# Editing a nanobody against a DUF2325 domain

A lone arginine stood among the acidic and nonpolar residues of the binding site on the target, a DUF2325 domain-containing protein from Bacillota. It lay on a strand, with helices and loops completing the site. All structures and binding outcomes here were computer predictions rather than measurements.

Target sequence: MSVVIVGGHDRMVARYKKICKSYKCKVKVFTQMRADFNKQIGSPDVLVLFTSTVSHKMVRCALDEVDSDRTDIVRCHTSSGTALTEILEECCCKCSKCGGKCDGESA

Starting nanobody: EVQLVESGGGLVQPGGSLTLSCAASGFTFSISAMAWYRQAPGKKRELVAGVDSGGGTTYMDSVKGRFTISRDNAKNSVYLQMNSLRAEDTAVYYCAADVLRPHGFIKQYWGQGTLVTVSS

Folding the sequences together gives this model.
């Protein structure tokens, strides 16, 4: 599964990537607007918007670029690692071979 | 389960009017932001209009003054009144809801869509 994260703090980027890796998700993290932002978003399976840390323009650009037919769109006011974990637990199914179970922490 | 069911689409001549309806169930409608999106063939879905839980509205530039979004919390329904329709408004129109999930994040849900065709 692929995830795009828009927002959060620069200091959290490594943690976001580690969390997504534990769910076997590919991730791109955009904490700031940058050249070619619209081309780099692509069509992820999940778009996560950490709304407390991003501008309306950046949110608009991300929403305009993704194909909402294929992309689950999630907004969260907080940008903690716990917040991302909760989002991935609901949205990211990493066990397609396991009959649809989406649990990377099972005993 | 979250359900959004659109209705009211159809064929209409340029300059005509149409009212879309969306019936919602499976979530707390009164605290959810609602929106209409549209998707023309070969294009990505785009936001057409939105209404928040307090009644605040927003519109894409090309529909301002022609389209009006409204909500009726008693009927768990959202509406899109479309006036002065143009050929470029031809698309599948989708109802969307921003639904508060456990643990405090908001996930956007979609209806199946209703086709609007503006043609001579």
């Amino acid at each position: 599964m692929s995830v795009v994260i828009v927002g959060g703090h620069d200091r959290m980027v490594a943690r976001y990537k580690k969390i997504c890796k534990s769910y076997k998700c590919k991730v791109k993290v955009f904490t700031q607007m940058r050249a070619d932002f619209n081309k780099q978003i692509g069509s992820p399976d999940v778009l996560v918007l950490f709304t407390s840390t991003v501008s309306h323009k950046m949110v608009r650009c991300a929403l305009d670029e993704v194909d909402s037919d294929r992309t689950d769109i999630v907004r969260c006011h907080t940008s903690s690692g716990t917040a991302l974990t909760e989002i991935l637990e609901e949205c990211c199914c990493k066990c397609s071979k396991c009959g649809g179970k989406c649990d990377g922490e099972s005993a | 389960e979250v359900q959004l069911v659109e209705s009211g689409g159809g064929l209409v001549q340029p300059g005509g009017s149409l009212t879309l309806s969306c019936a919602a169930s499976g979530f707390t409608f009164s605290i959810s932001a609602m929106a209409w999106y549209r998707q023309a063939p070969g294009k990505k879905r785009e936001l057409v209009a939105g209404v928040d839980s307090g009644g605040g509205t927003t519109y894409m530039d090309s529909v301002k003054g022609r389209f009006t979004i409204s909500r009726d919390n008693a009927k768990n329904s959202v509406y899109l009144q479309m006036n002065s329709l143009r050929a470029e408004d031809t698309a599948v129109y989708y109802c969307a809801a921003d639904v508060l999930r456990p643990h405090g994040f908001i996930k956007q849900y979609w209806g199946q869509g209703t086709l609007v065709t503006v043609s001579s």

Numbering runs sequentially along each chain. The nanobody's CDR3 loop paired with the target strand through backbone hydrogen bonds, while its F105 lay between that strand and a helix. Each mutant was made from, and compared with, the best design so far, called the parent. Edits were in CDR3 unless noted.

## H to G at position 103

H103 packed against target E86 and hydrogen-bonded to it. The mutant was expected to bind more strongly than the starting design and became the parent. Glycine only grazed E86, so the benefit may have come from backbone freedom.

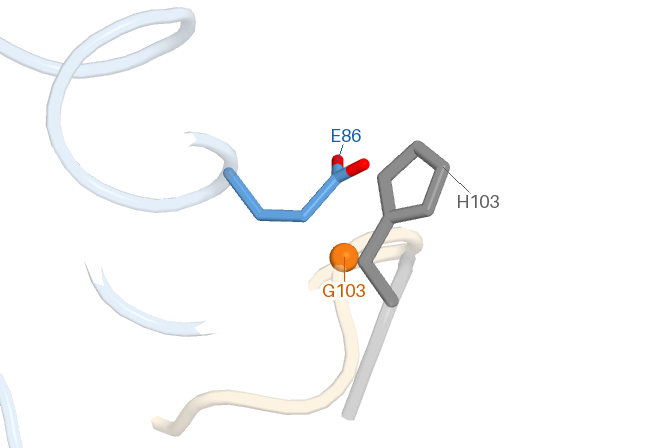
H to G at position 103 beside target E86, with the old side chain gray, the new orange and target residues blue. The close-ups each come from a single predicted structure, whose polar contacts are dashed; the text goes by what most predictions agree on, which may be fewer bonds.

## R to K at position 101, I to T at position 106

R101 formed a salt bridge with target E90, and I106 bonded backbone to backbone with target R75. The model indicated essentially unaltered binding, so the parent stayed. Both interactions survived, plausibly because lysine kept the charge and backbone bonds require no particular side chain.

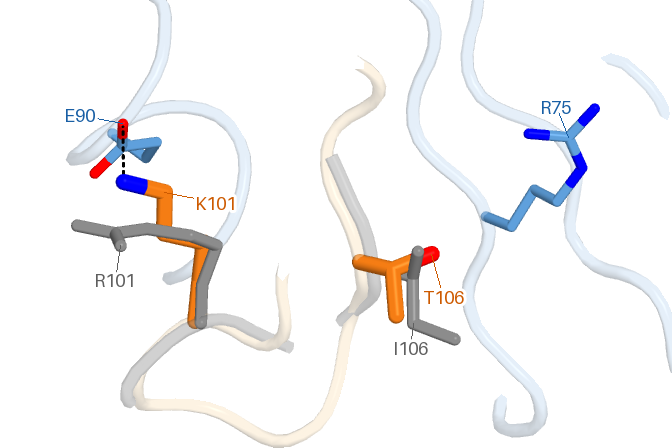
R to K at position 101 and I to T at position 106, with target R75 and E90.

## T to R at position 58, R to G at position 101

T58, in CDR2, had no lasting target contact, whereas R101 paired with target E90. The modelled interface bound worse, and the edits were dropped. Neither new residue held the target. The lost salt bridge was the likelier cause, though neither edit was tested alone.

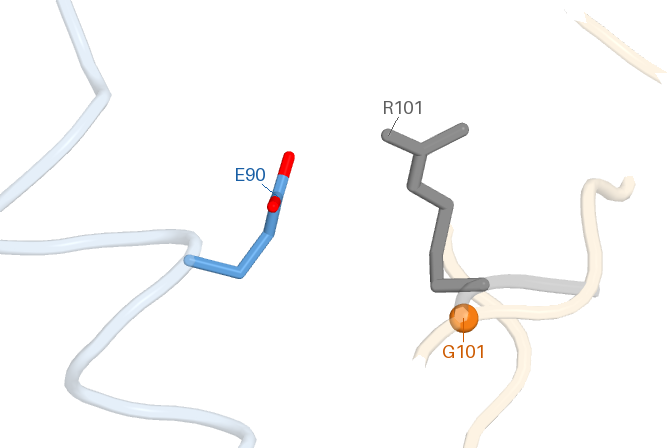
R to G at position 101, with target E90.

## D to L at position 98, G to I at position 103

D98 formed a salt bridge with target R75, and G103 brushed target E86. Predicted engagement fell far below the parent's. Leucine scarcely reached R75, while isoleucine packed against E86, which binder F105 no longer touched. Lost charge pairing or a crowded loop could have been responsible.

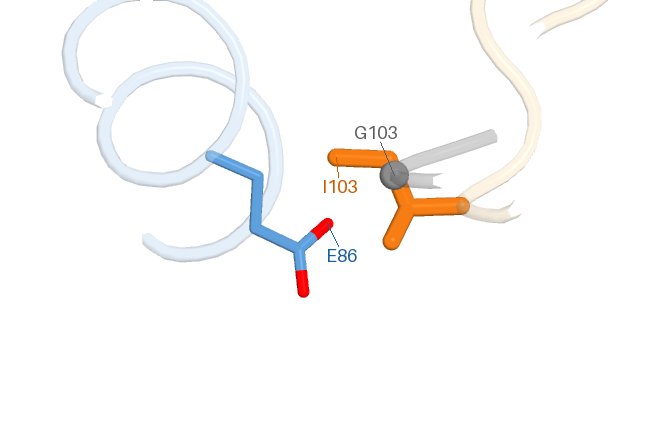
G to I at position 103, with target E86.

## R to G at position 101, I to E at position 106

R101 paired with target E90, and I106 with the backbone of target R75. Binding was expected to be far weaker than the parent's. The nanobody could not be placed reliably, perhaps because removing a positive charge and adding a negative one suited this acidic site poorly.

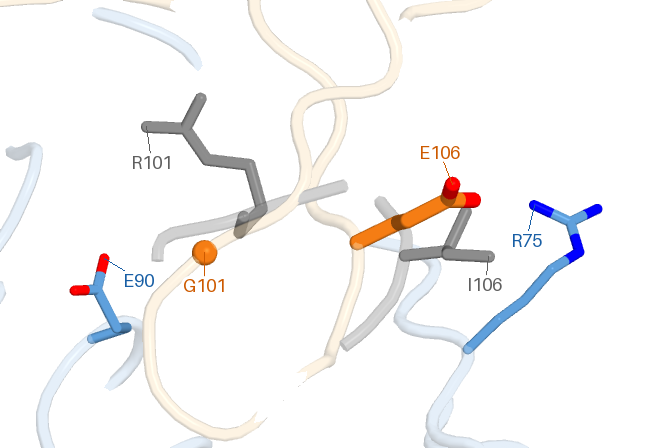
R to G at position 101 and I to E at position 106, with target R75 and E90.

## R to H at position 101, I to Y at position 106

The replaced residues again contacted target E90 and R75. The model indicated binding on par with the parent, which was retained. Histidine packed against E90 without a salt bridge, and tyrosine kept the backbone bond. Binder K107 gained a salt bridge to E90, possibly compensating.

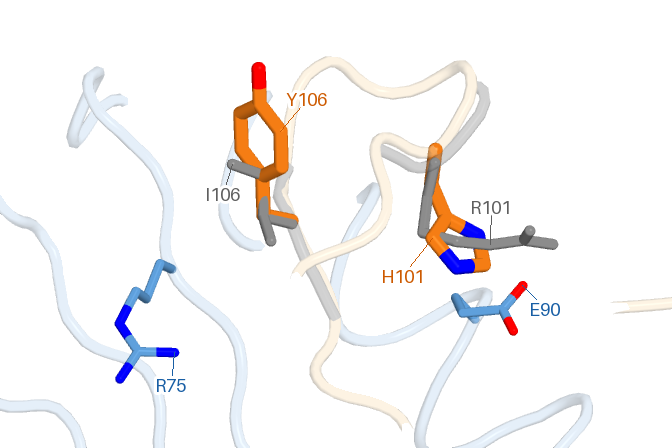
R to H at position 101 and I to Y at position 106, with target R75 and E90.

## I to M at position 106, Q to F at position 108

I106 and Q108 made backbone bonds to target R75 and I73, respectively. The predicted interface bound much worse than the parent's. Both bonds persisted and methionine added packing against R75, so the contacts did not explain the decline.

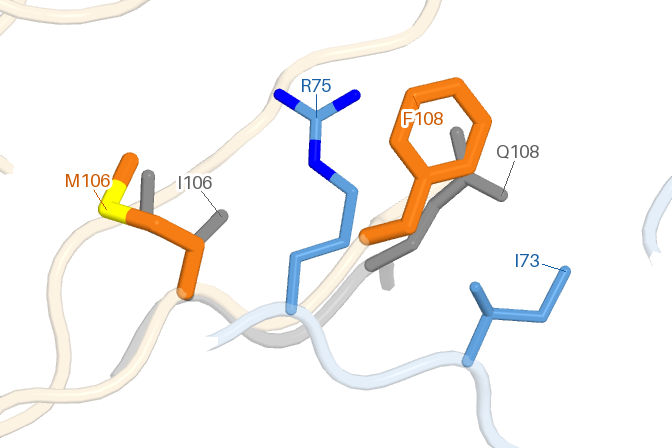
I to M at position 106 and Q to F at position 108, with target I73 and R75.

## G to R at position 104, F to W at position 105

G104 grazed target C76, while F105 nestled among target V74, C76, E86, I87 and E90. Computed engagement was greatly reduced relative to the parent. No dependable binding arrangement emerged, suggesting that the two larger side chains could not fit together.

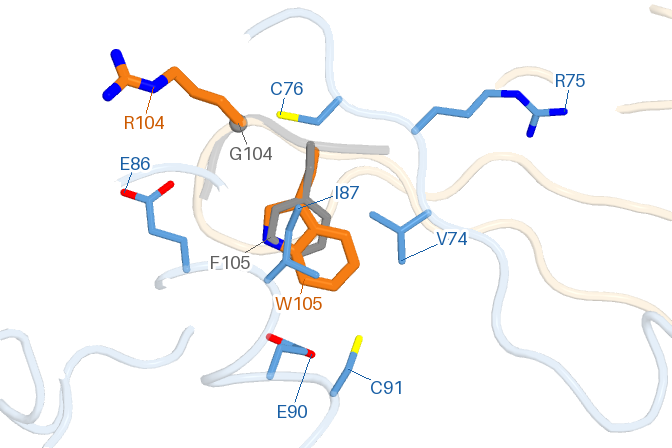
G to R at position 104 and F to W at position 105, with target residues including V74, C76 and I87.

## D to Q at position 98, I to V at position 106

Both old residues held target R75, D98 by a salt bridge and I106 through the backbone. Binding was expected to be stronger, and this mutant became the parent. Glutamine packed against R75, valine kept the backbone bond, and binder Q108 gained a hydrogen bond to R75. The salt bridge thus appeared dispensable, although neither edit could be credited alone.

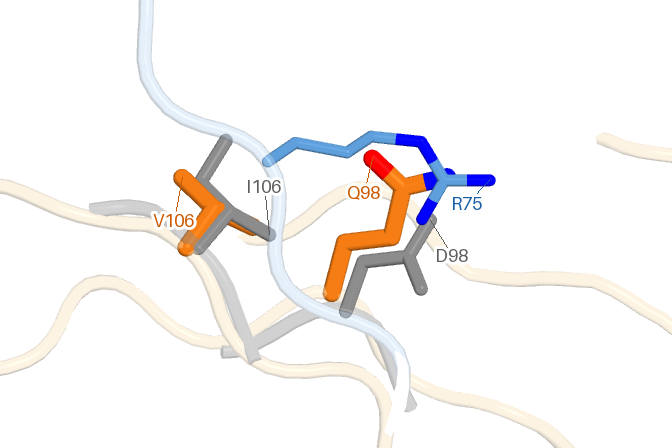
D to Q at position 98 and I to V at position 106, with target R75.

## V to T at position 106, K to R at position 107

V106 bonded to the backbone of target R75, and K107 made packing contact and a salt bridge with target D72. The model indicated improved binding, and both edits were carried forward. Threonine preserved the backbone bond, while arginine bridged target D72 and E90 and packed against target C91. Its broad charged group may have helped by linking strand and helix, though its effect was not isolated.

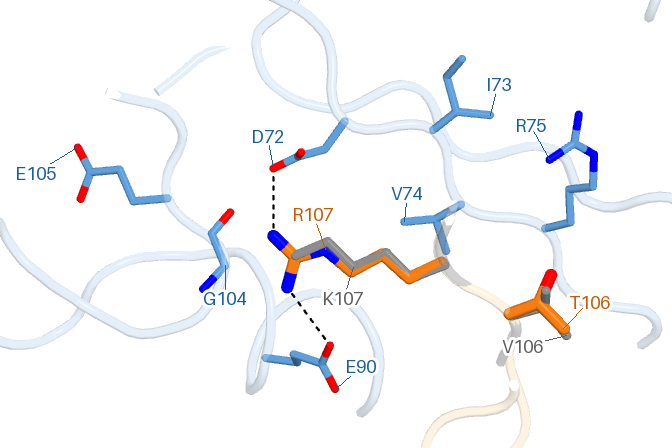
V to T at position 106 and K to R at position 107, with target residues including D72, R75 and E90.

## P to A at position 102, T to V at position 106

P102 lightly touched target E90, and T106 paired with the backbone of target R75. The modelled interface bound worse than the parent's. Alanine made no stable contact, while valine kept the bond and added packing against R75. Losing proline's rigidity or threonine's hydroxyl may have mattered.

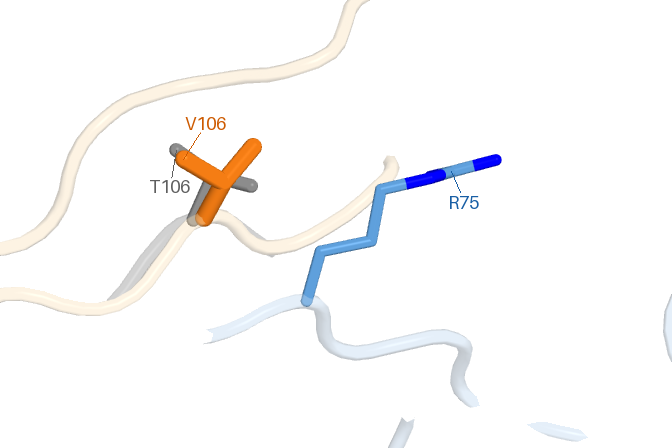
T to V at position 106, with target R75.

## T to I at position 106, Q to T at position 108

Both residues made backbone bonds to the target strand, and Q108 also packed against target I73 and hydrogen-bonded to target R75. Predicted engagement was reduced relative to the parent. The hydrogen bonds remained, but the I73 packing disappeared and binder R45 lost contact with target S68, suggesting a looser fit.

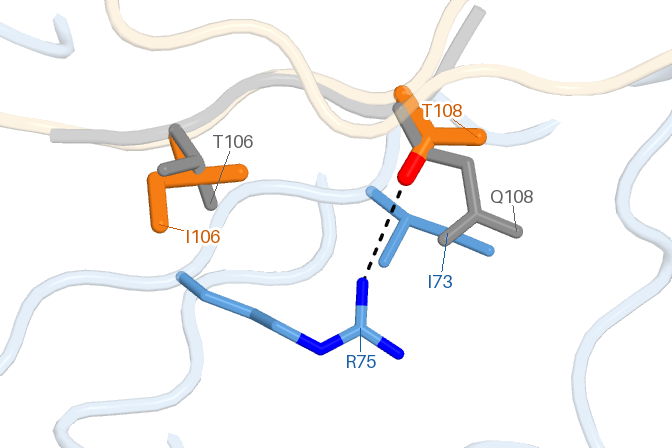
T to I at position 106 and Q to T at position 108, with target I73 and R75.

## G to F at position 104, F to L at position 105

G104 skimmed target C76, and F105 filled the space between target strand and helix. Expected binding was far weaker than the parent's, and no reliable complex emerged. Added bulk at 104, loss of the ring at 105, or both may have unseated the loop.

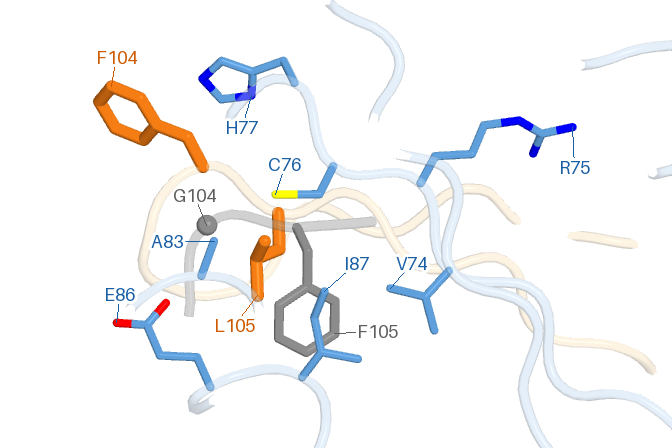
G to F at position 104 and F to L at position 105, with target residues including V74, C76 and I87.

## G to H at position 103, Y to F at position 109

G103 and Y109 made only glancing contact with target E86 and E90, respectively. The model indicated impaired binding relative to the parent. Histidine regained its hydrogen bond and packing with E86, while phenylalanine had no persistent contact. This agreed with the earlier preference for glycine, though the missing tyrosine hydroxyl could have contributed.

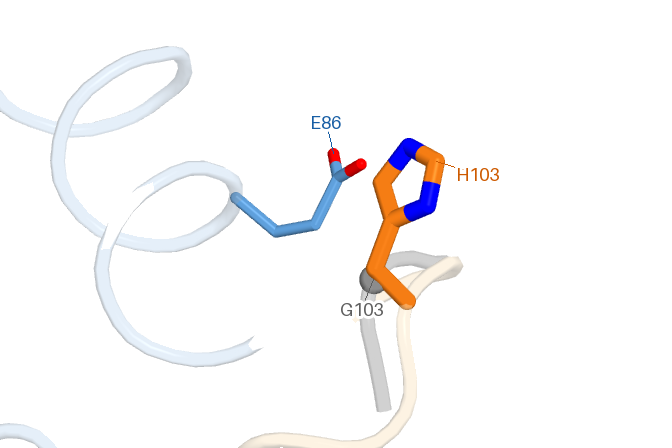
G to H at position 103, with target E86.

## F to W at position 105, T to W at position 106

F105 occupied the patch around target V74 and I87, and T106 bonded to the backbone of target R75. The predicted interface bound far worse than the parent's. W105 exchanged target E86 for C91, W106 added packing against R75, and binder R45 lost its salt bridge to target D69. The two bulky rings may have shifted the nanobody.

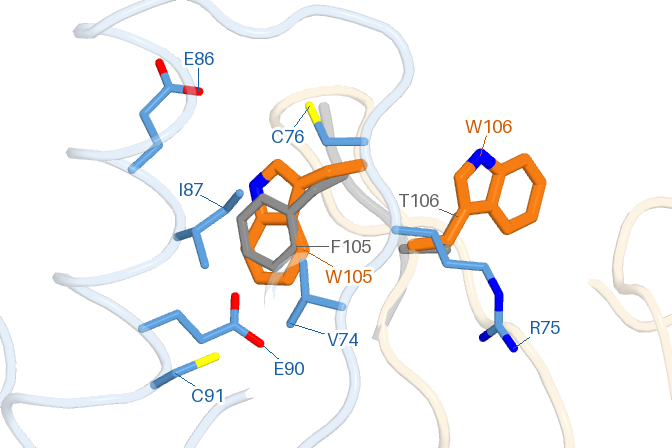
F to W at position 105 and T to W at position 106, with target residues including V74, R75 and I87.

## G to P at position 103, R to W at position 107

G103 brushed target E86, while R107 bridged target D72 and E90 and touched target C91. Computed engagement dropped far below the parent's, with no trustworthy placement. Proline may have constrained the loop, and tryptophan could not supply arginine's charge.

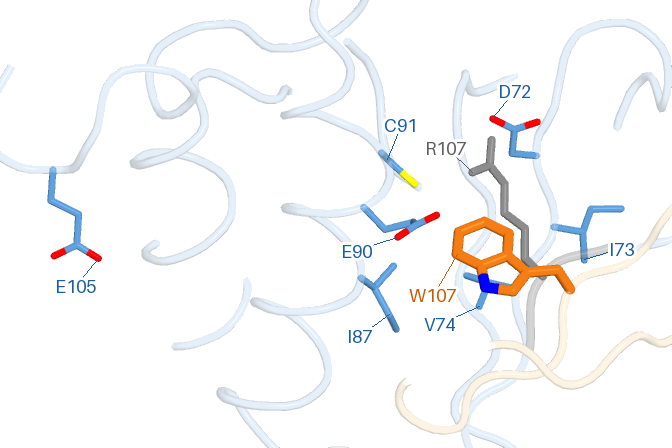
R to W at position 107, with target residues including D72, E90 and C91.

## The resulting design and the target's preferences

The best design carried D to Q at position 98, H to G at position 103, I to T at position 106 and K to R at position 107. Its interface was modelled confidently, and it was predicted to bind far better than the start.

Final nanobody: EVQLVESGGGLVQPGGSLTLSCAASGFTFSISAMAWYRQAPGKKRELVAGVDSGGGTTYMDSVKGRFTISRDNAKNSVYLQMNSLRAEDTAVYYCAAQVLRPGGFTRQYWGQGTLVTVSS

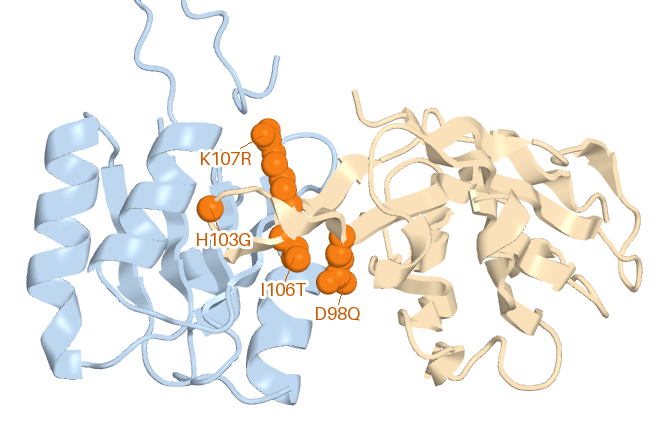
The final complex, with the target pale blue, the nanobody pale orange and side chains differing from the start as orange spheres.

The predictions favored a binder whose positions 106 and 108 paired with the backbone of target R75 and I73, with phenylalanine at 105 against target V74, C76 and I87. Position 106 accepted several side chains, while glutamine served at 98 and 108. Positive charge suited the acidic surroundings: binder R101 and R107 engaged target E90, R107 also reached target D72, and framework K44 and R45 paired with target E65 and D69.

The predictions also favored glycine at binder position 103 and, on the evidence of paired edits only, keeping P102 and G104. With the same caveat, they disfavored glycine at 101, replacement of F105, an acid at 106, and aromatic bulk at 107 or 108.